# A nanobody against an ECF-type sigma factor

The surface this nanobody covers is a helical face of a bacterial RNA polymerase ECF-type sigma factor, together with nearby loops. It mixes aromatic rings with basic, acidic and small polar side chains.

Target sequence: MKNLSDELIWRSLKEGNIEAFEILFKNFYPRLFNYGLKISRDIVLTEDSLQDFFLYIYERRQNLSSLETIAPYLFSSYRRFIIKMIQKGKKSRMLRDLDKNMIDLQFTPEEVITKQEATSFREKNLTLILNKLPKRQREVIYLKYYCDLKTIEIAEVMEINYQSVVNTIHKAIKNLREDVSISHLLNS

Starting nanobody: QVQLVETGGGLVQAGGSLRLSCAASGSISSINFMGWFRQAPGKEREFVATISWSGGTTYYADSVKGRFTISRDNGKNMVYLQMHSLKPEDTAIYYCAADDGPLPPSDNDADYWGQGTQVTVSS

Computed backbone of the complex, before any changes:
């Protein structure tokens, strides 16, 4: 979605245009759903929270802030929404103690293999190596490479400063390079 | 239980500047947003500006964009509204607000409110 297109879609939504809402929903639902599922690890809760989240946006549409880009706004807002919903849940005390700054995101073999095919990168232990990263590094890598967010947008989503995101990316890449090197040596 | 206290209101001539301050106290660790709303005589309270507490992302009403700047000092639990190029239509009671919801607050949709401070802009 282009920045110019984002401004038009968002303005049209605020004016009550249902077609703009449908475009917003179709464009963002899959990525937000996958991200929410990483946070909650519960398909039903994620579906319910995301439906409630889009309804919440629609009901408030006329009073929403003007935006130049939609993605960081929706990702940061949904992150807050689903974490609050999890924390209010009655059945899981472990999830109610969720540190909103440190979600425990896990990569699946399927999404890692799919990404490797798209990028021509080949490492057979990449899923295992990725899941060894510290929690913050995993979330930053997921947002960057699976959600296609820019560094400044990731900073907005995770509510940390820009330099912290830059440093986290660098540490993650360094850790990945070291583990890949060790894996290659052990497999040879 | 968040308490908000505004200061810095007063009388200023058109074209002038003013800085509002809001001190927050109490259970502020759960707050996602702090911001400013205003209510002119005979009008409904309207959104002015909000800032994400942890990340510092700012949002402005179109009527004040480019003239007002919201900022925060997390160490002092303070939020500021720097107002420049003030106009008579900026005359209002300005309220500090705080919210723990998922979206930046926009219309009277904040959990906590200060008592307000009067800003009067004369021609």

Numbering runs sequentially along each chain, without an antibody numbering scheme. Every structure and every change in binding described here comes from computation, not measurement. Each round makes substitutions in the nanobody and compares the variant with the parent sequence, the best design up to that point.

## Round 1: Leu103→Tyr

Leu103, in CDR3, lies against the target's Tyr56 and Tyr73. With tyrosine here, the nanobody is predicted to bind far worse. No reliable pose emerges, and the larger, more polar ring may not fit between the target's aromatics.

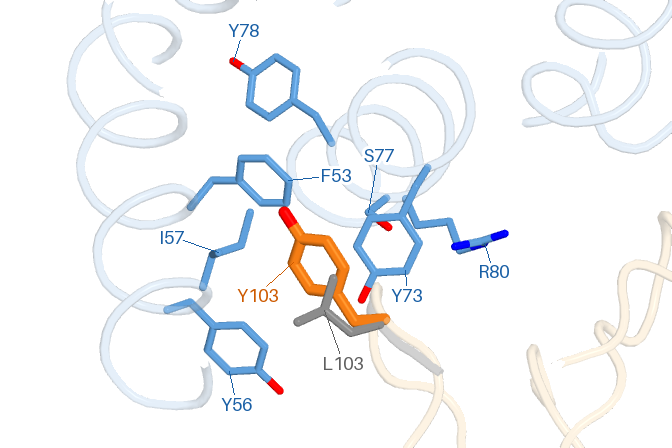
Leu103→Tyr overlaid on the parent's pose near target Tyr56 and Tyr73, with the old side chain gray, the new one orange and target residues blue. The close-ups each come from a single predicted structure, whose polar contacts are dashed; a bond that most other predictions lack is treated as absent in the text.

## Round 2: Thr57→Gly/Asp107→Ser

Thr57 in CDR2 grazes the target's Glu156, and Asp107 in CDR3 rests on its Asn63. The pair is predicted to impair binding. The model cannot place this variant confidently. Glycine might loosen CDR2, but either substitution could be responsible.

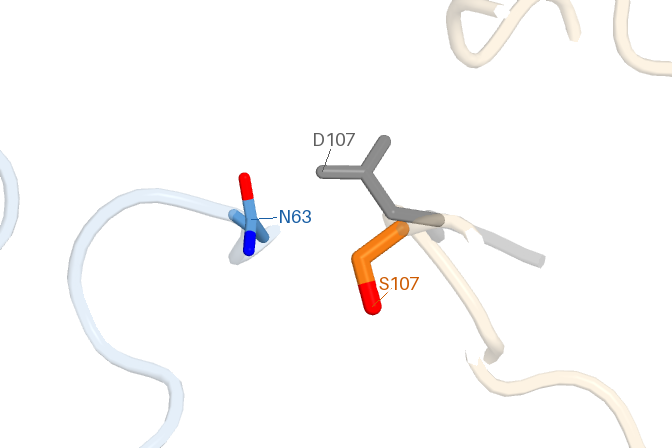
Asp107→Ser beside target Asn63.

## Round 3: Phe33→Tyr

Phe33, in CDR1, packs against the target's Arg80. Adding a hydroxyl makes the nanobody much less likely to bind, by the model. The pose becomes uncertain, so we can only infer that the ring's tip lacks room or a partner for a polar group.

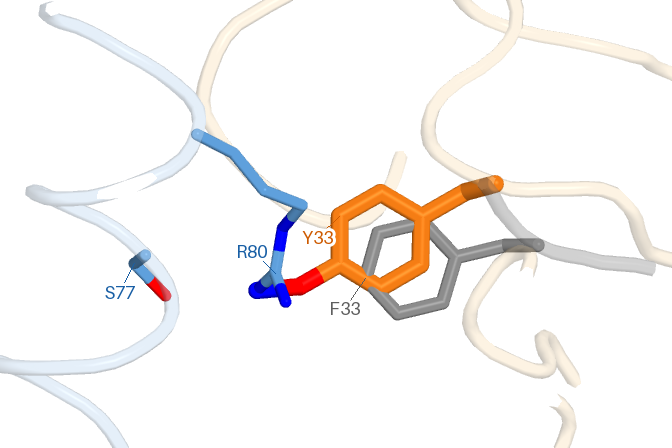
Phe33→Tyr with target Ser77 and Arg80.

## Round 4: Ser52→Arg

Ser52, in CDR2, hydrogen-bonds to the target's Glu159. Predicted affinity falls sharply with arginine, and no dependable pose remains. Although its charge complements glutamate, arginine is probably too long to replace serine's short-range bond.

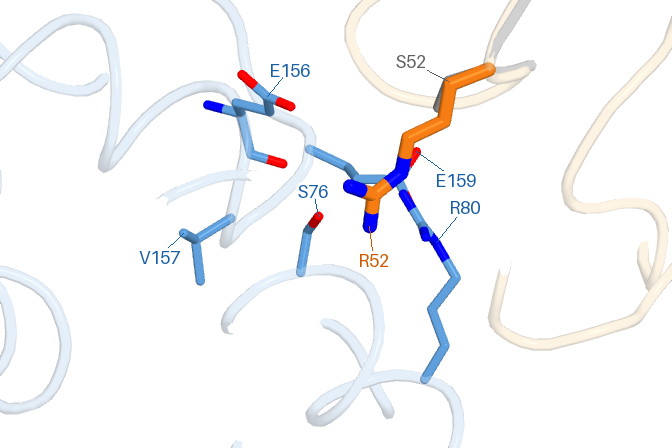
Ser52→Arg overlaid on the parent's pose near target Arg80, Glu156 and Glu159.

## Round 5: Ser52→Met

The same serine, partner of the target's Glu159, now becomes uncharged methionine. This variant is expected to be a much weaker binder, and it lacks a trustworthy pose. Both replacements add bulk and remove the hydroxyl, suggesting that the site needs something small and polar.

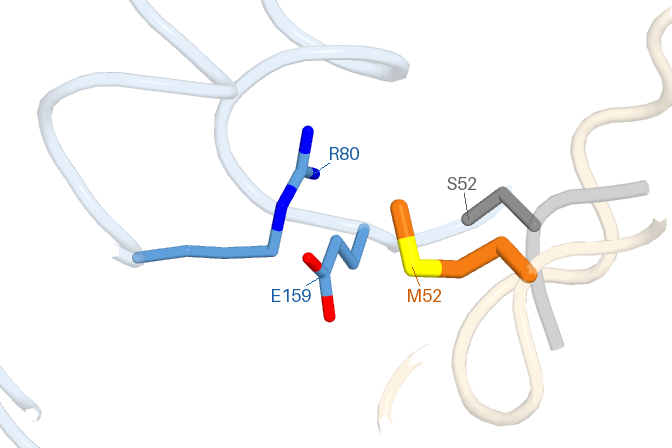
Ser52→Met with target Arg80 and Glu159.

## Round 6: Ser54→Arg/Gly101→His

Ser54 in CDR2 leans on the target's Glu159, while Gly101 in CDR3 brushes its Arg80 and Lys84. Together the substitutions are predicted to improve binding, and the variant becomes the parent sequence.

Arg54 forms a salt bridge with Glu159, despite lying near the target's like-charged Lys100. His101 only skims Lys84. Elsewhere, Thr57, Pro102 and Leu103 gain packing on target Glu156, Lys84 and Phe53, respectively. Gly55 loses its backbone bond to Glu159, and Pro102 leaves target Tyr56. The salt bridge or the repacking may help, but neither substitution can be credited alone.

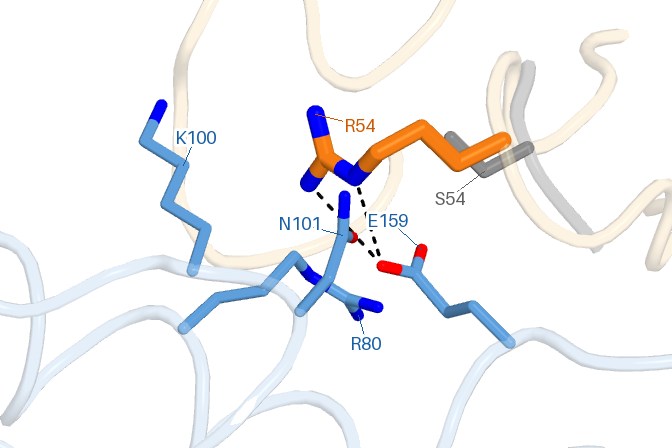
Ser54→Arg with target Lys100 and Glu159.

## Round 7: Asn32→Asp/Thr57→Ser

Asn32 in CDR1 packs on the target's Arg80, and Thr57 in CDR2 on its Glu156. The double variant is predicted to bind far worse. Aspartate might seem a natural partner for arginine, but without a credible pose, the contacts offer no explanation.

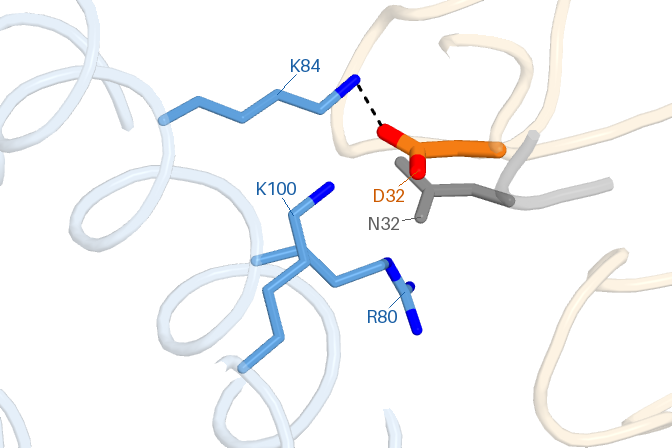
Asn32→Asp with target Arg80, Lys84 and Lys100.

## Round 8: Tyr59→Met

Tyr59, in CDR2, lies against the target's Ser65 and Tyr73 and hydrogen-bonds to its Glu156. Methionine brings a steep fall in predicted affinity. It keeps the packing but cannot make the hydrogen bond, and Ser52 also loses its bond to target Glu159. Tyrosine's ring and hydroxyl may together hold CDR2 in position.

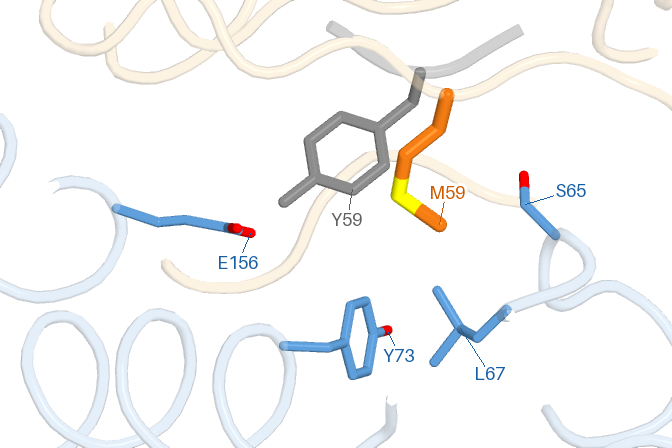
Tyr59→Met with target Ser65, Tyr73 and Glu156.

## Round 9: Pro102→Thr

Pro102, in CDR3, packs on the target's Arg80, Phe81 and Lys84, and its backbone hydrogen-bonds to Arg80. By the model, the threonine variant is less likely to bind.

Thr102 keeps those contacts, but its surroundings shift. Binder residues 103 to 105 gain contacts with target Ile57, Tyr73 and Leu64, while Arg54 loses its packing on Glu159 and Ser106 its bond to the Asn63 backbone. A branched, polar side chain may sit awkwardly here, though the contacts give no clear answer.

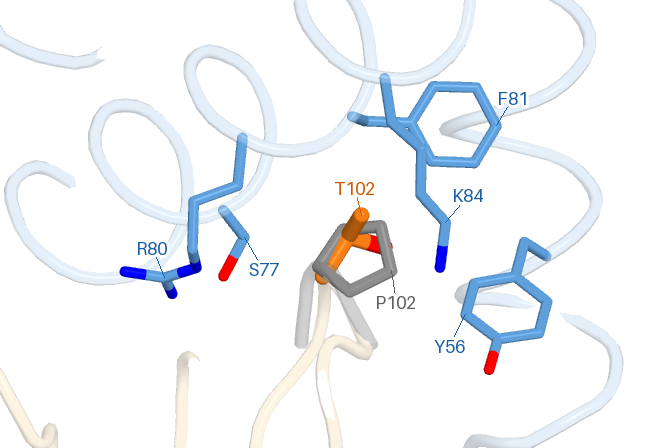
Pro102→Thr with target Arg80, Phe81 and Lys84.

## Round 10: Pro104→Val

Pro104, in CDR3, sits against the target's Tyr73. Valine is predicted to impair binding severely, leaving no convincing pose. It is also nonpolar, so the likelier cost is losing the ring that constrains the loop's backbone.

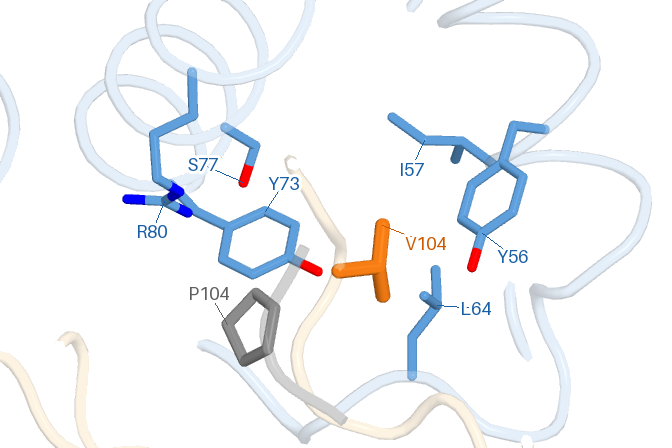
Pro104→Val near target Tyr73 and Ser77.

## Round 11: Asp100→Glu/Pro102→Glu

In CDR3, Asp100 holds the target's Lys84 through a salt bridge and a backbone hydrogen bond. Pro102 bonds to target Arg80 through its backbone and packs on Arg80, Phe81 and Lys84. With two glutamates, a far weaker binder is expected, and the pose is unresolved. The longer acid may misalign the salt bridge, or a charge beside Phe81 may be costly; the round cannot separate these.

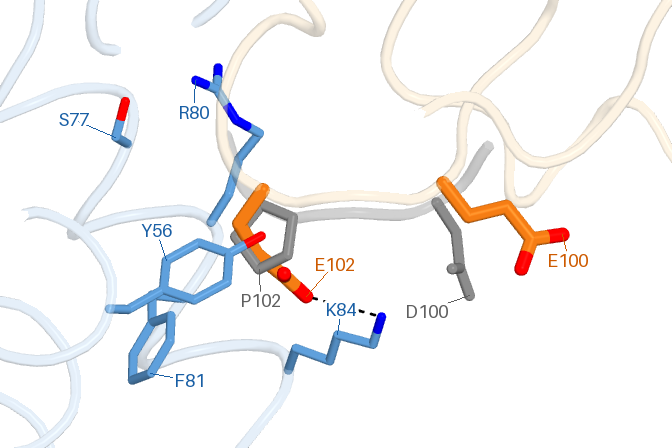
Asp100→Glu/Pro102→Glu with target Arg80, Phe81 and Lys84.

## Round 12: Asp109→Asn

Asp109, in CDR3, forms a salt bridge with the target's Arg60 in the starting design, but in the parent sequence it merely grazes target Tyr56. Predicted affinity rises with asparagine, which is carried forward.

Asn109 makes only glancing contact with Arg60, and Ser106 loses its bond to the target's Asn63 backbone. These contacts do not explain the gain, although shedding an unpaired charge could help.

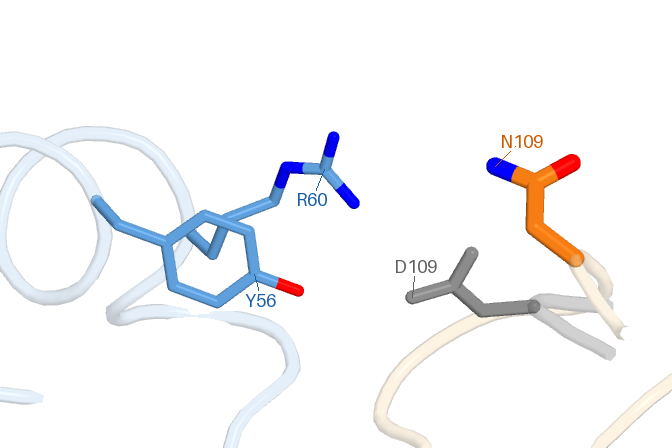
Asp109→Asn with target Tyr56 and Arg60.

## Round 13: Leu103→Ile

Leu103 in CDR3 now packs on the target's Phe53, Tyr56 and Ser77. Its isomer is predicted to bind better and enters the parent sequence.

Ile103 retains those partners and also reaches target Phe81, while Pro102 lets go of Lys84. Branching closer to the backbone probably fits this aromatic patch more snugly, without the bulk of round 1's tyrosine.

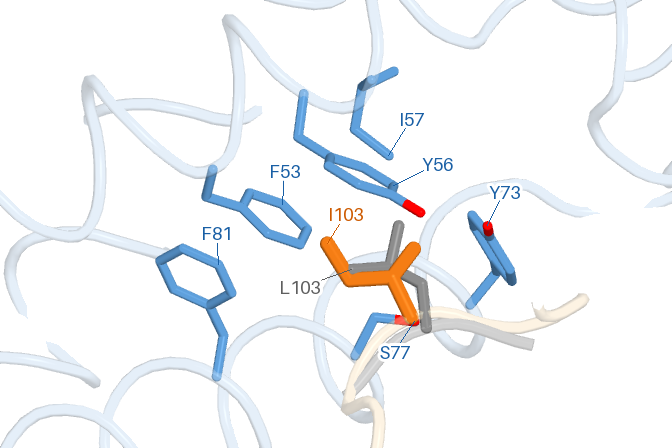
Leu103→Ile with target Phe53, Tyr56, Ser77 and Phe81.

## Round 14: Tyr59→Lys

Tyr59 in CDR2 still packs on the target's Ser65 and Tyr73 and bonds to its Glu156. The model rates the lysine variant much less likely to bind and settles on no pose. Lysine could pair with glutamate but, like methionine, is a flexible chain. The site appears to need tyrosine's flat ring with its precisely placed hydroxyl.

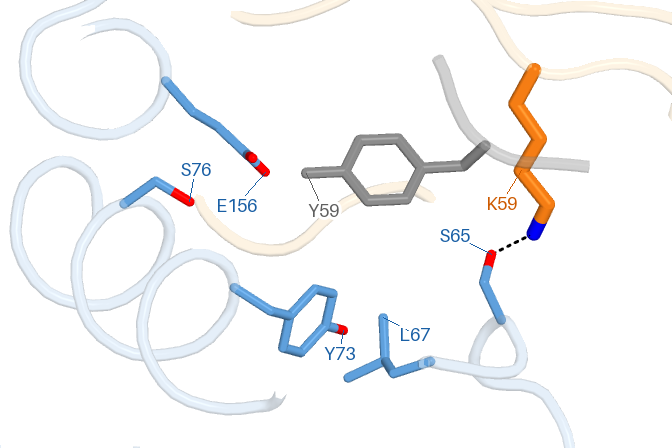
Tyr59→Lys with target Ser65, Tyr73 and Glu156.

## Round 15: Pro104→Leu

Pro104 in CDR3 packs on the target's Tyr73 and now also hydrogen-bonds to it through the backbone. With leucine, predicted affinity falls a long way.

Leu104 keeps the packing but not the bond. Pro102 and Ser106 gain packing on target Lys84 and Asn63, but Ser52, Tyr59 and framework Asp62 lose contacts with target Glu159, Ser65 and Ser66, respectively. Taken with valine, this suggests that proline's shape helps seat the wider interface.

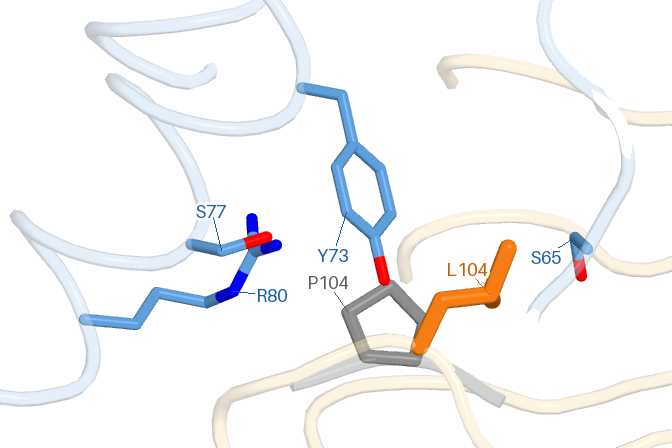
Pro104→Leu with target Ser65 and Tyr73.

## Round 16: Arg54→Thr/Thr57→Ser

In CDR2, Arg54 makes a salt bridge to the target's Glu159 near its Lys100, and Thr57 rests on its Glu156. Predicted affinity is essentially unchanged, and the parent sequence stays.

Both new residues keep their packing. Binder Tyr60 gains a backbone bond to target Ser65, and Pro102 regains Lys84. The salt bridge disappears, but so does the nearby like charge, so the effects may cancel. Ser57 is tolerated here, which casts suspicion on Asp32 in round 7 without proving it responsible.

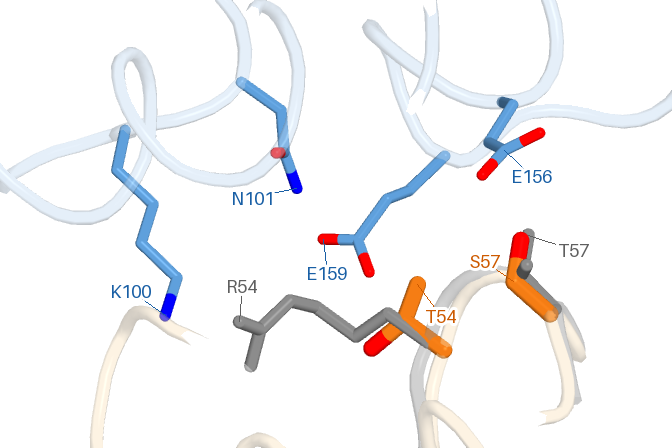
Arg54→Thr/Thr57→Ser with target Lys100, Glu156 and Glu159.

## Round 17: Pro102→Ala

Pro102 in CDR3 packs on the target's Arg80 and Phe81, with a backbone bond to Arg80. Alanine is predicted to bind about equally well and is not carried forward.

Ala102 preserves these contacts, and binder Tyr60 gains a backbone bond to target Ser65. The proline ring therefore seems dispensable here, and threonine's earlier penalty more likely reflects branching or polarity.

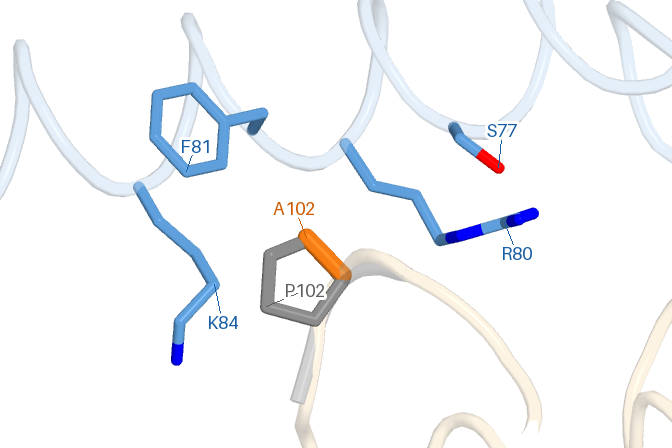
Pro102→Ala with target Arg80 and Phe81.

## The resulting design

The best design is the round 13 variant, carrying Ser54→Arg/Gly101→His/Leu103→Ile/Asp109→Asn. It is predicted to bind far better than the starting nanobody, with a confidently modelled interface in which His101 packs on and hydrogen-bonds to the target's Tyr56.

Final nanobody: QVQLVETGGGLVQAGGSLRLSCAASGSISSINFMGWFRQAPGKEREFVATISWRGGTTYYADSVKGRFTISRDNGKNMVYLQMHSLKPEDTAIYYCAADDHPIPPSDNNADYWGQGTQVTVSS

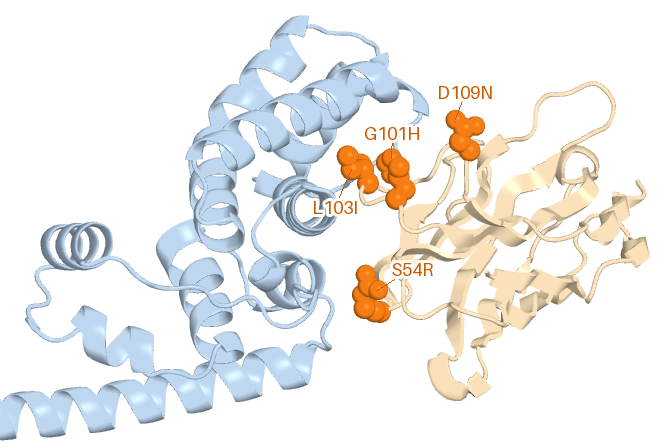
The whole final complex, with the target pale blue, the binder pale orange and side chains that differ from the start as orange spheres.

## What this target wants from a binder

In CDR3, the predictions favor a compact nonpolar core. Isoleucine at 103 suits the target's Phe53, Tyr56 and Phe81, and proline at 104 suits its Tyr73. Position 102 accepts proline or alanine, with the backbone bonding to target Arg80. Neutral asparagine is preferred to aspartate at 109. Asp100 pairs with target Lys84 and His101 meets Tyr56, though neither is tested alone.

In CDR1 and CDR2, the predictions favor Phe33 against the target's Arg80, small polar Ser52 at its Glu159, and Tyr59 spanning its Ser65, Tyr73 and Glu156. Positions 54 and 57 appear more permissive.

The substitutions to avoid, by the model, are tyrosine at 33 or 103, long side chains at 52, flexible chains at 59, threonine at 102, and valine or leucine at 104. A complementary charge is not enough: every variant that adds one at 32, 52, 59 or 102, alone or with another substitution, is predicted to bind much worse.